Target, the bacterial endoribonuclease YoeB: MPPNTPRWRRPSTSFPRHVTPIASARACRNSRPVSSRRLPVAEVRWSSGALEDRAYWQKEEPRTYERVERLLADIARSPFKGVGKPEPLKGDLSGWWSRRITLEHRLVYRVEKGVIYVLQARYHY

Starting binder, a 63-residue minibinder: SKEERKRLKSEIRELLREAKRRNIKFSEKTRKRIDKVLSKDNNNIKPMRALYRKLKLILAIKQ

Here is the predicted structure of the unmutated complex.
């Protein structure tokens, strides 16, 4: 068995496994990995749409991909202040936050119990 | 293209039917945006794509 093809693709050491952002706290508790240790606001979970956005940037615009990673690192240090003009969303997206990736693109996220949930990482809401 | 706009409007309507089945209510701003995108001779596809993505986000977080 080749050692370079695990059944999980790891995007980086700072981004743990993927989950949907709406998965209940109960589902997260039930699916906890055997050896996992949750780090303070260092765990990132991606919606299916956000995974597509990340893959797009990783392939098509590596500079934008690096910007998204920098934003996530900054969110991990300071969830609601810092780089990218963080602001709380209103209306139908209430409870979520945004940071600017570029003029046209936003990172939409939520932070709960040390986990960053990314709902969207491309386009404007 | 005209075909792309027609397809996108149909996809938006399907999301609205799903929202209705799930009793999801939209803000006033979003309801007005839906009316504008779906009514009359809207020839601009960019607002349609933006609305489609926003409706998908709303449905994702309301689950």
């Amino acid at each position: 068995m080749p050692p370079n093809t695990p059944r999980w693709r790891r995007p980086s050491t700072s981004f743990p496994r993927h989950v949907t952002p709406i998965a209940s706290a109960r589902a997260c508790r039930n699916s906890r990995p055997v050896s996992s240790r949750r780090l303070p606001v260092a765990e990132v979970r991606w919606s299916s749409g956000a995974l597509e956005d990340r893959a797009y940037w990783q392939k098509e615009e590596p500079r934008t991909y690096e910007r998204v990673e920098r934003l996530l690192a900054d969110i991990a240090r300071s969830p609601f202040k810092g780089v990218g003009k963080p602001e709380p969303l209103k209306g139908d997206l209430s409870g979520w936050w945004s940071r600017r990736i570029t003029l046209e693109h936003r990172l939409v996220y939520r932070v709960e119990k040390g986990v960053i949930y990314v709902l969207q990482a491309r386009y404007h809401y | 293209s005209k075909e792309e706009r027609k397809r996108l409007k149909s996809e938006i309507r399907e999301l609205l039917r799903e929202a209705k089945r799930r009793n999801i209510k939209f803000s006033e701003k979003t309801r007005k945006r839906i009316d504008k995108v779906l009514s009359k001779d809207n020839n601009n596809i960019k607002p349609m794509r933006a609305l489609y993505r926003k409706l998908k986000l709303i449905l994702a977080i309301k689950q």

The site on YoeB comprises helical residues G49, A50, E52 and D53, strand residues L119 and Q120, and loop residues M1, D92, L93, W96, E104 and R122 to Y125. In the starting design, binder S27 and T30 hydrogen-bond to target D92. Binder helix 3 supplies the packing: R53 against Y123, L57 against L119 and Q120, I58 against D92, and I61 against L93, W96 and L119.

All structures and changes in binding described here are computed, not measured. Each variant is built on and compared with the template, the best design up to that point.

## Variant 1: L57V

The predicted effect of L57V is weaker binding. The shorter side chain still meets target L119 but no longer reaches Q120. The binder shifts, its R33 gaining a hydrogen bond to the target Y125 backbone while its I61 leaves L93. The lost packing may outweigh the new bond.

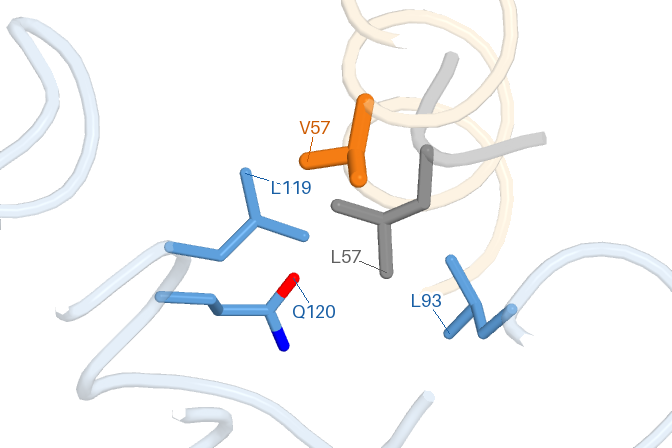
L57V near target L93, L119 and Q120, with the old side chain gray, the new one orange and target residues blue. Each close-up shows one of several predicted models, with close polar atoms joined by dashes; some don't hold up in repeat predictions, and the text doesn't count them.

## Variant 2: L57T

For L57T, the predicted outcome is a loss of affinity. Threonine keeps the contact with target L119 and hydrogen-bonds to Q120, while binder R53 gains target G49. Like valine, threonine branches close to the backbone, which may suit this helical position poorly.

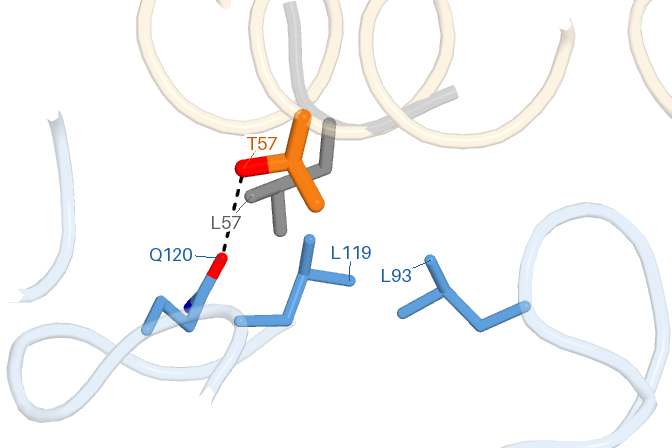
L57T with target L93, L119 and Q120.

## Variant 3: I61V

I61V yields a binder predicted to be tighter. Valine, one carbon smaller, keeps target W96 and L119 and gives up L93, which binder K54 now touches. The smaller group may let helix 3 settle more comfortably against this hydrophobic patch. The variant becomes the template.

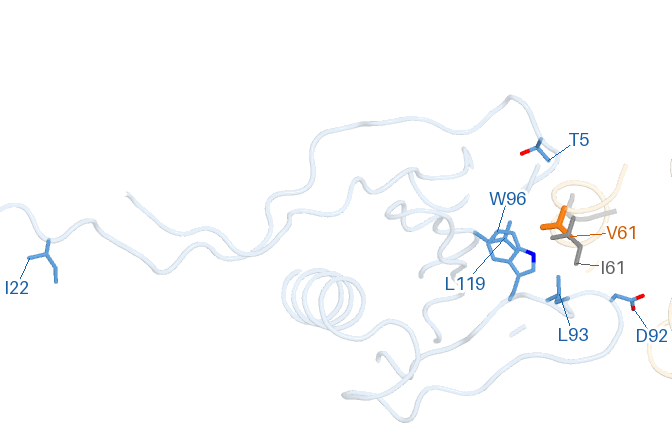
I61V with target residues including L93, W96 and L119.

## Variant 4: F26K/T30V/L57Y/Q63R

F26K/T30V/L57Y/Q63R is expected to weaken binding greatly, and no reliable bound arrangement emerges. Valine at binder position 30 lacks the hydroxyl that bonded to target D92, and tyrosine at 57 adds bulk beside target L93, L119 and Q120. Either could be harmful, but the four changes cannot be separated.

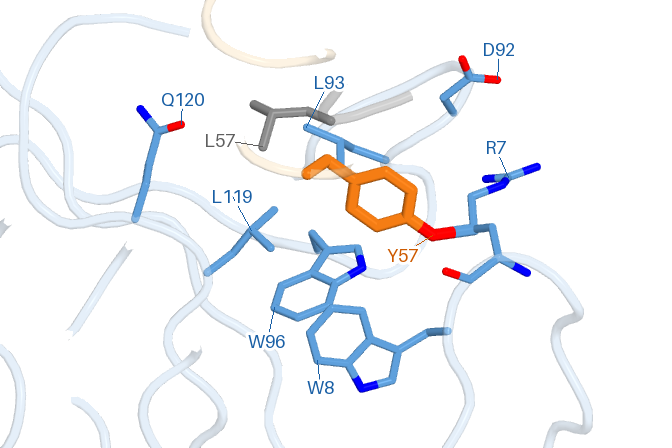
L57Y with target residues including L93, L119 and Q120.

## Variant 5: A60V

For A60V, the prediction is essentially unchanged affinity. Alanine only grazes target R7 and L119, whereas valine rests against L119, and in a shifted pose binder V61 reaches target L93. The extra contacts bring no evident benefit, and the template keeps A60.

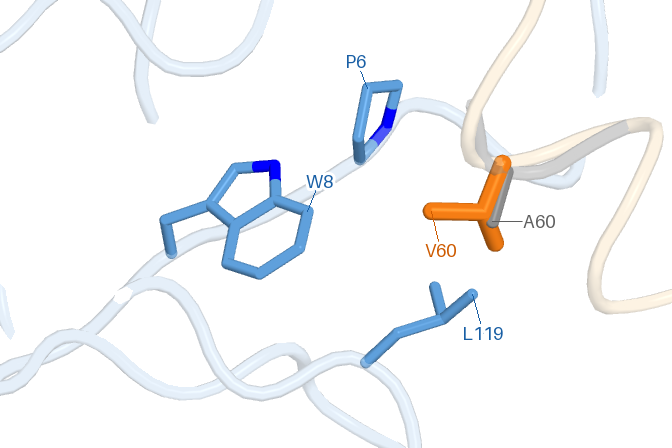
A60V with target P6, W8 and L119, the old binder laid onto the new pose.

## Variant 6: K25N/S27N/R53K/V61L

K25N/S27N/R53K/V61L gives a much looser binder in the model, which cannot place it with confidence. The changes replace binder S27, a hydrogen-bonding partner of target D92, and enlarge the side chain facing target W96 and L119. Both are plausible causes, though neither is isolated.

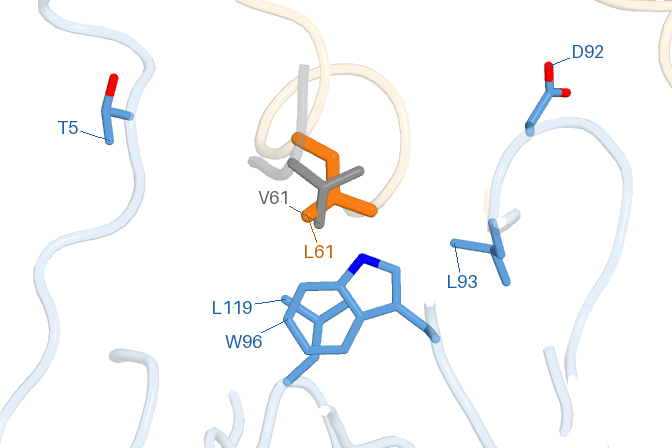
V61L with target residues including L93, W96 and L119.

## Variant 7: R53E

R53E is predicted to make binding weaker. Arginine lies against target Y123; glutamate touches Y123, H124 and Y125 as the binder moves. Despite the wider contact, a negative charge may be unwelcome near the target's acidic helix residues and terminal carboxylate.

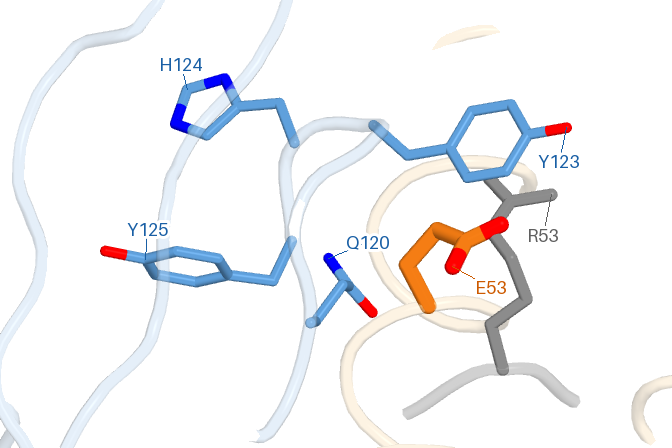
R53E with target Q120, Y123, H124 and Y125.

## Variant 8: R33E/D35E/P47E/R53A

The predicted result of R33E/D35E/P47E/R53A is a large loss of affinity. Binder positions 33, 35 and 47 make no lasting target contact before or after, and A53 only brushes the tyrosine that arginine rested on, target Y123. The pose moves. Removing two arginines while adding acidic groups may be unfavorable, but no single change can be blamed.

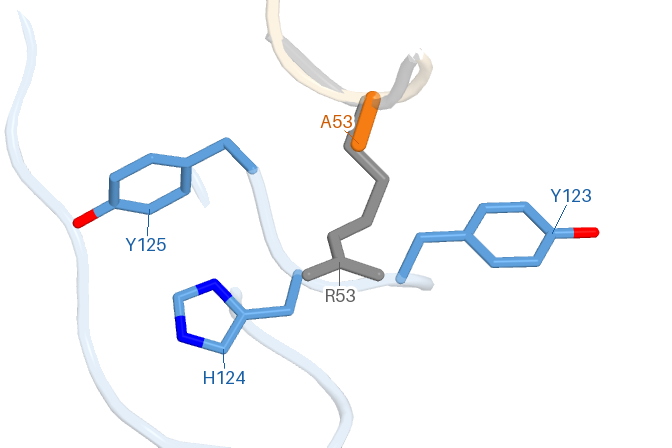
R53A with target Y123, H124 and Y125, the old binder laid onto the new pose.

## Variant 9: I58L

I58L produces a far looser predicted binder. Leucine keeps target D92 and adds L93, but binder V61 loses target W96. Moving the branch point of the side chain may disturb the seating of the helix end, although the contacts only partly account for so large an effect.

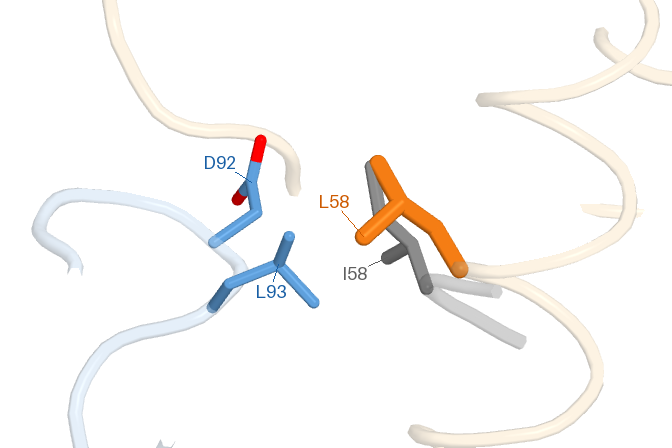
I58L with target D92 and L93.

## Variant 10: V61Y

The expected effect of V61Y is much weaker binding. Tyrosine retains target W96 but trades L119 for W8, and the binder is displaced. Together with the advantage of valine over isoleucine, this suggests limited room at position 61.

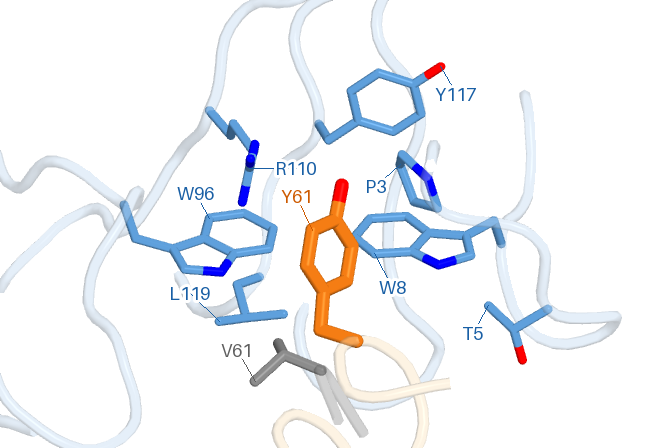
V61Y with target residues including W8, W96 and L119.

## Variant 11: F26L/A60V/V61Y/Q63V

For F26L/A60V/V61Y/Q63V, the computed outcome is a large drop in affinity, with no dependable pose. Binder F26 and Q63 had little or no target contact, and A60V alone is neutral. V61Y, already costly by itself, is the likeliest cause.

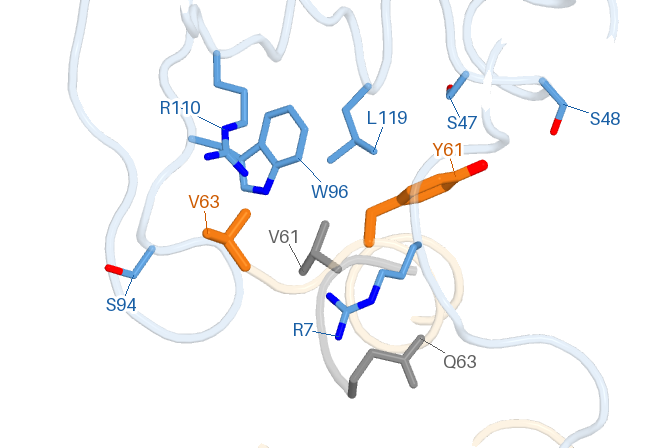
V61Y and Q63V with target residues including R7, W96 and L119.

## Variant 12: R53L

R53L yields a binder predicted to be much looser. Leucine still touches target Y123, while binder L57 gains target Y125 and binder I58 replaces K54 against target L93. Since glutamate also fares poorly here, arginine's positive charge or reach probably matters more than contact with Y123 alone.

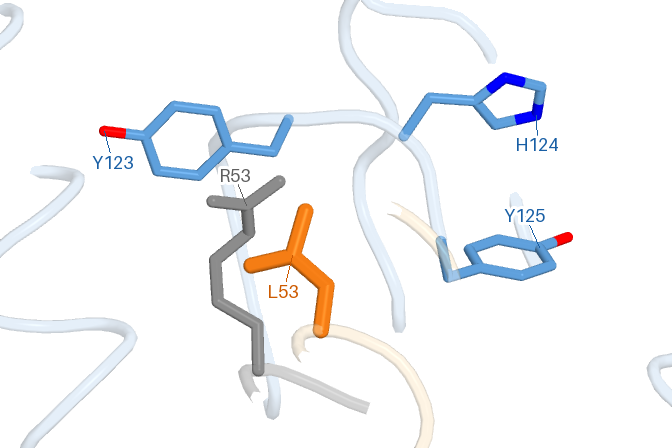
R53L with target Y123, H124 and Y125.

## Variant 13: R49Q/A50N/K54L/L57A

The predicted effect of R49Q/A50N/K54L/L57A is stronger binding. Binder positions 49 and 50, previously unengaged, now meet the target's C-terminal loop: Q49 lies against Y123, and N50 lies against H124 and hydrogen-bonds to its backbone. L54 offers target L93 a fully nonpolar partner, while A57 retains only L119.

Three unchanged binder residues also gain polar contacts. R33 bonds to the target Y125 backbone, K46 forms a salt bridge with target E104, and R53 forms one with target D53. The small alanine may let the helix reach these partners, but credit belongs to the set as a whole. All four changes join I61V in the template.

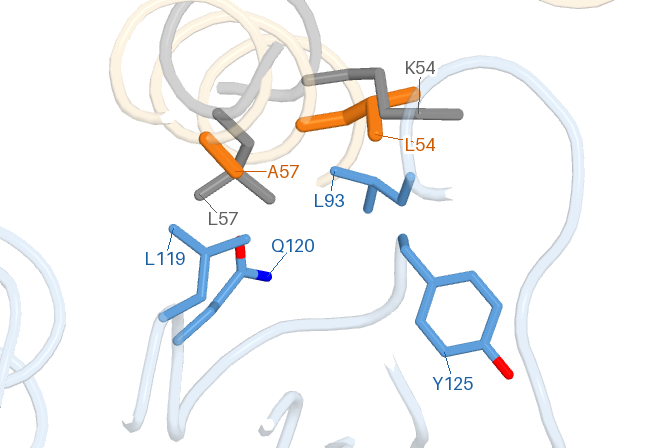
L57A and K54L with target L93, L119, Q120 and Y125.

## Variant 14: N50S

For N50S, a loss of affinity is predicted. Serine preserves the hydrogen bond to the target H124 backbone but rests on Y125 instead of H124, and binder A57 picks up target L93 and Y125. Asparagine's fit against H124 therefore seems to contribute beyond the hydrogen bond.

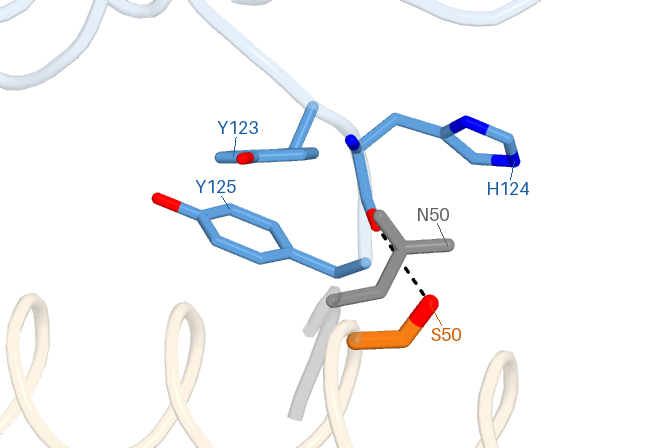
N50S with target Y123, H124 and Y125.

## Variant 15: R33P

R33P makes the binder much looser in the prediction. In the template, arginine hydrogen-bonds to the backbone of target H124 and Y125. Proline cannot donate these bonds and makes no persistent target contact. It may also distort binder helix 2.

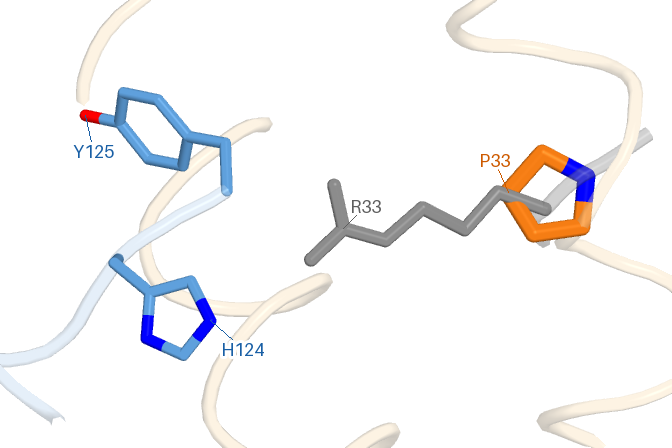
R33P with target H124 and Y125.

## Variant 16: F26L/L54T/I58V/V61E

F26L/L54T/I58V/V61E is expected to weaken binding sharply. Binder T54 loses target L93 and E61 loses L119, although V58 reaches L93 as the pose shifts. Position 26 remains marginal. Polar and charged groups probably suit this hydrophobic patch poorly, but their individual effects are unresolved.

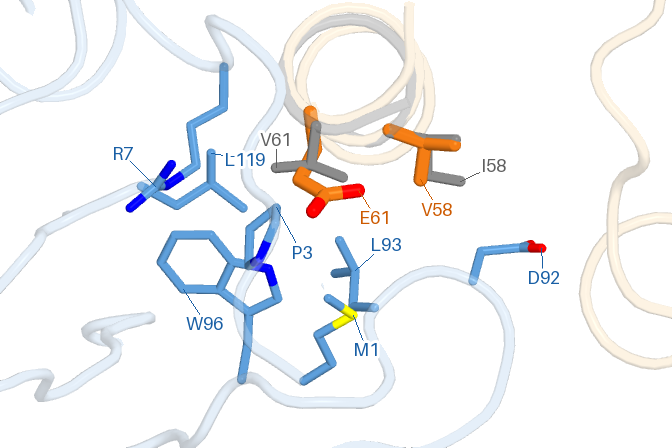
V61E and I58V with target residues including D92, L93, W96 and L119.

## Variant 17: F26L/N50D/R53K/K62H

For F26L/N50D/R53K/K62H, predicted affinity is about the same. Binder D50 keeps asparagine's contacts with target H124. K53 preserves the salt bridge to target D53 and the packing on Q120 and Y123, adding a bond to the G49 backbone. Binder H62 loses lysine's salt bridge to target D92, and binder K46 now touches target E104 without one. Gains and losses may cancel, and the template is retained.

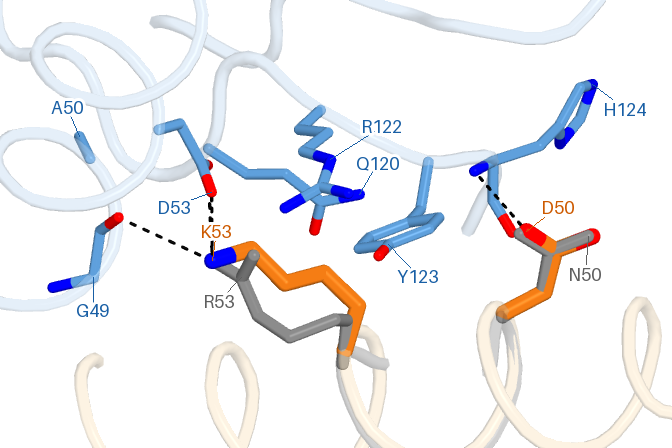
R53K and N50D with target residues including G49, D53, Q120, Y123 and H124.

## Final design and target preferences

The best design, variant 13, carries R49Q/A50N/K54L/L57A/I61V. It has a confidently modelled interface and is predicted to bind far better than the starting design.

Final sequence: SKEERKRLKSEIRELLREAKRRNIKFSEKTRKRIDKVLSKDNNNIKPMQNLYRLLKAILAVKQ

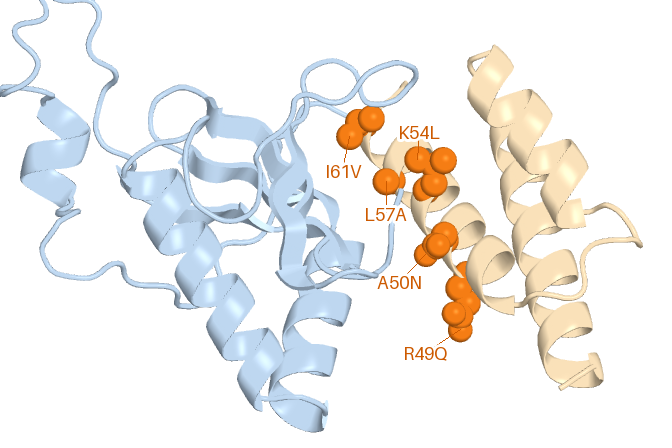
The final complex, with the target pale blue, the binder pale orange and side chains that differ from the start as orange spheres.

The predictions favor a compact nonpolar face on binder helix 3 against target L93, W96 and L119, with leucine at 54, alanine at 57 and valine at 61. Isoleucine at 58, beside target D92, is preferred to leucine. The support for L54 and A57 comes from their combination with Q49 and N50.

Around this face, the predictions favor polar partners. Binder position 53 suits a long, positively charged side chain that reaches target D53 and lies along Q120 and Y123. The target's C-terminal loop is held by binder R33, Q49 and N50, with aspartate at 50 and lysine at 53 tolerated in one combination. Binder S27 and T30 hydrogen-bond to target D92, though neither is tested alone. The salt bridges from binder K46 and K62 appear less critical.

The predictions argue against a bulky ring at 61, valine or threonine at 57, an acidic or nonpolar residue at 53, serine at 50, proline at 33, and probably polar groups facing the hydrophobic patch. Added contacts alone are a poor guide, since several variants gain them while losing predicted affinity.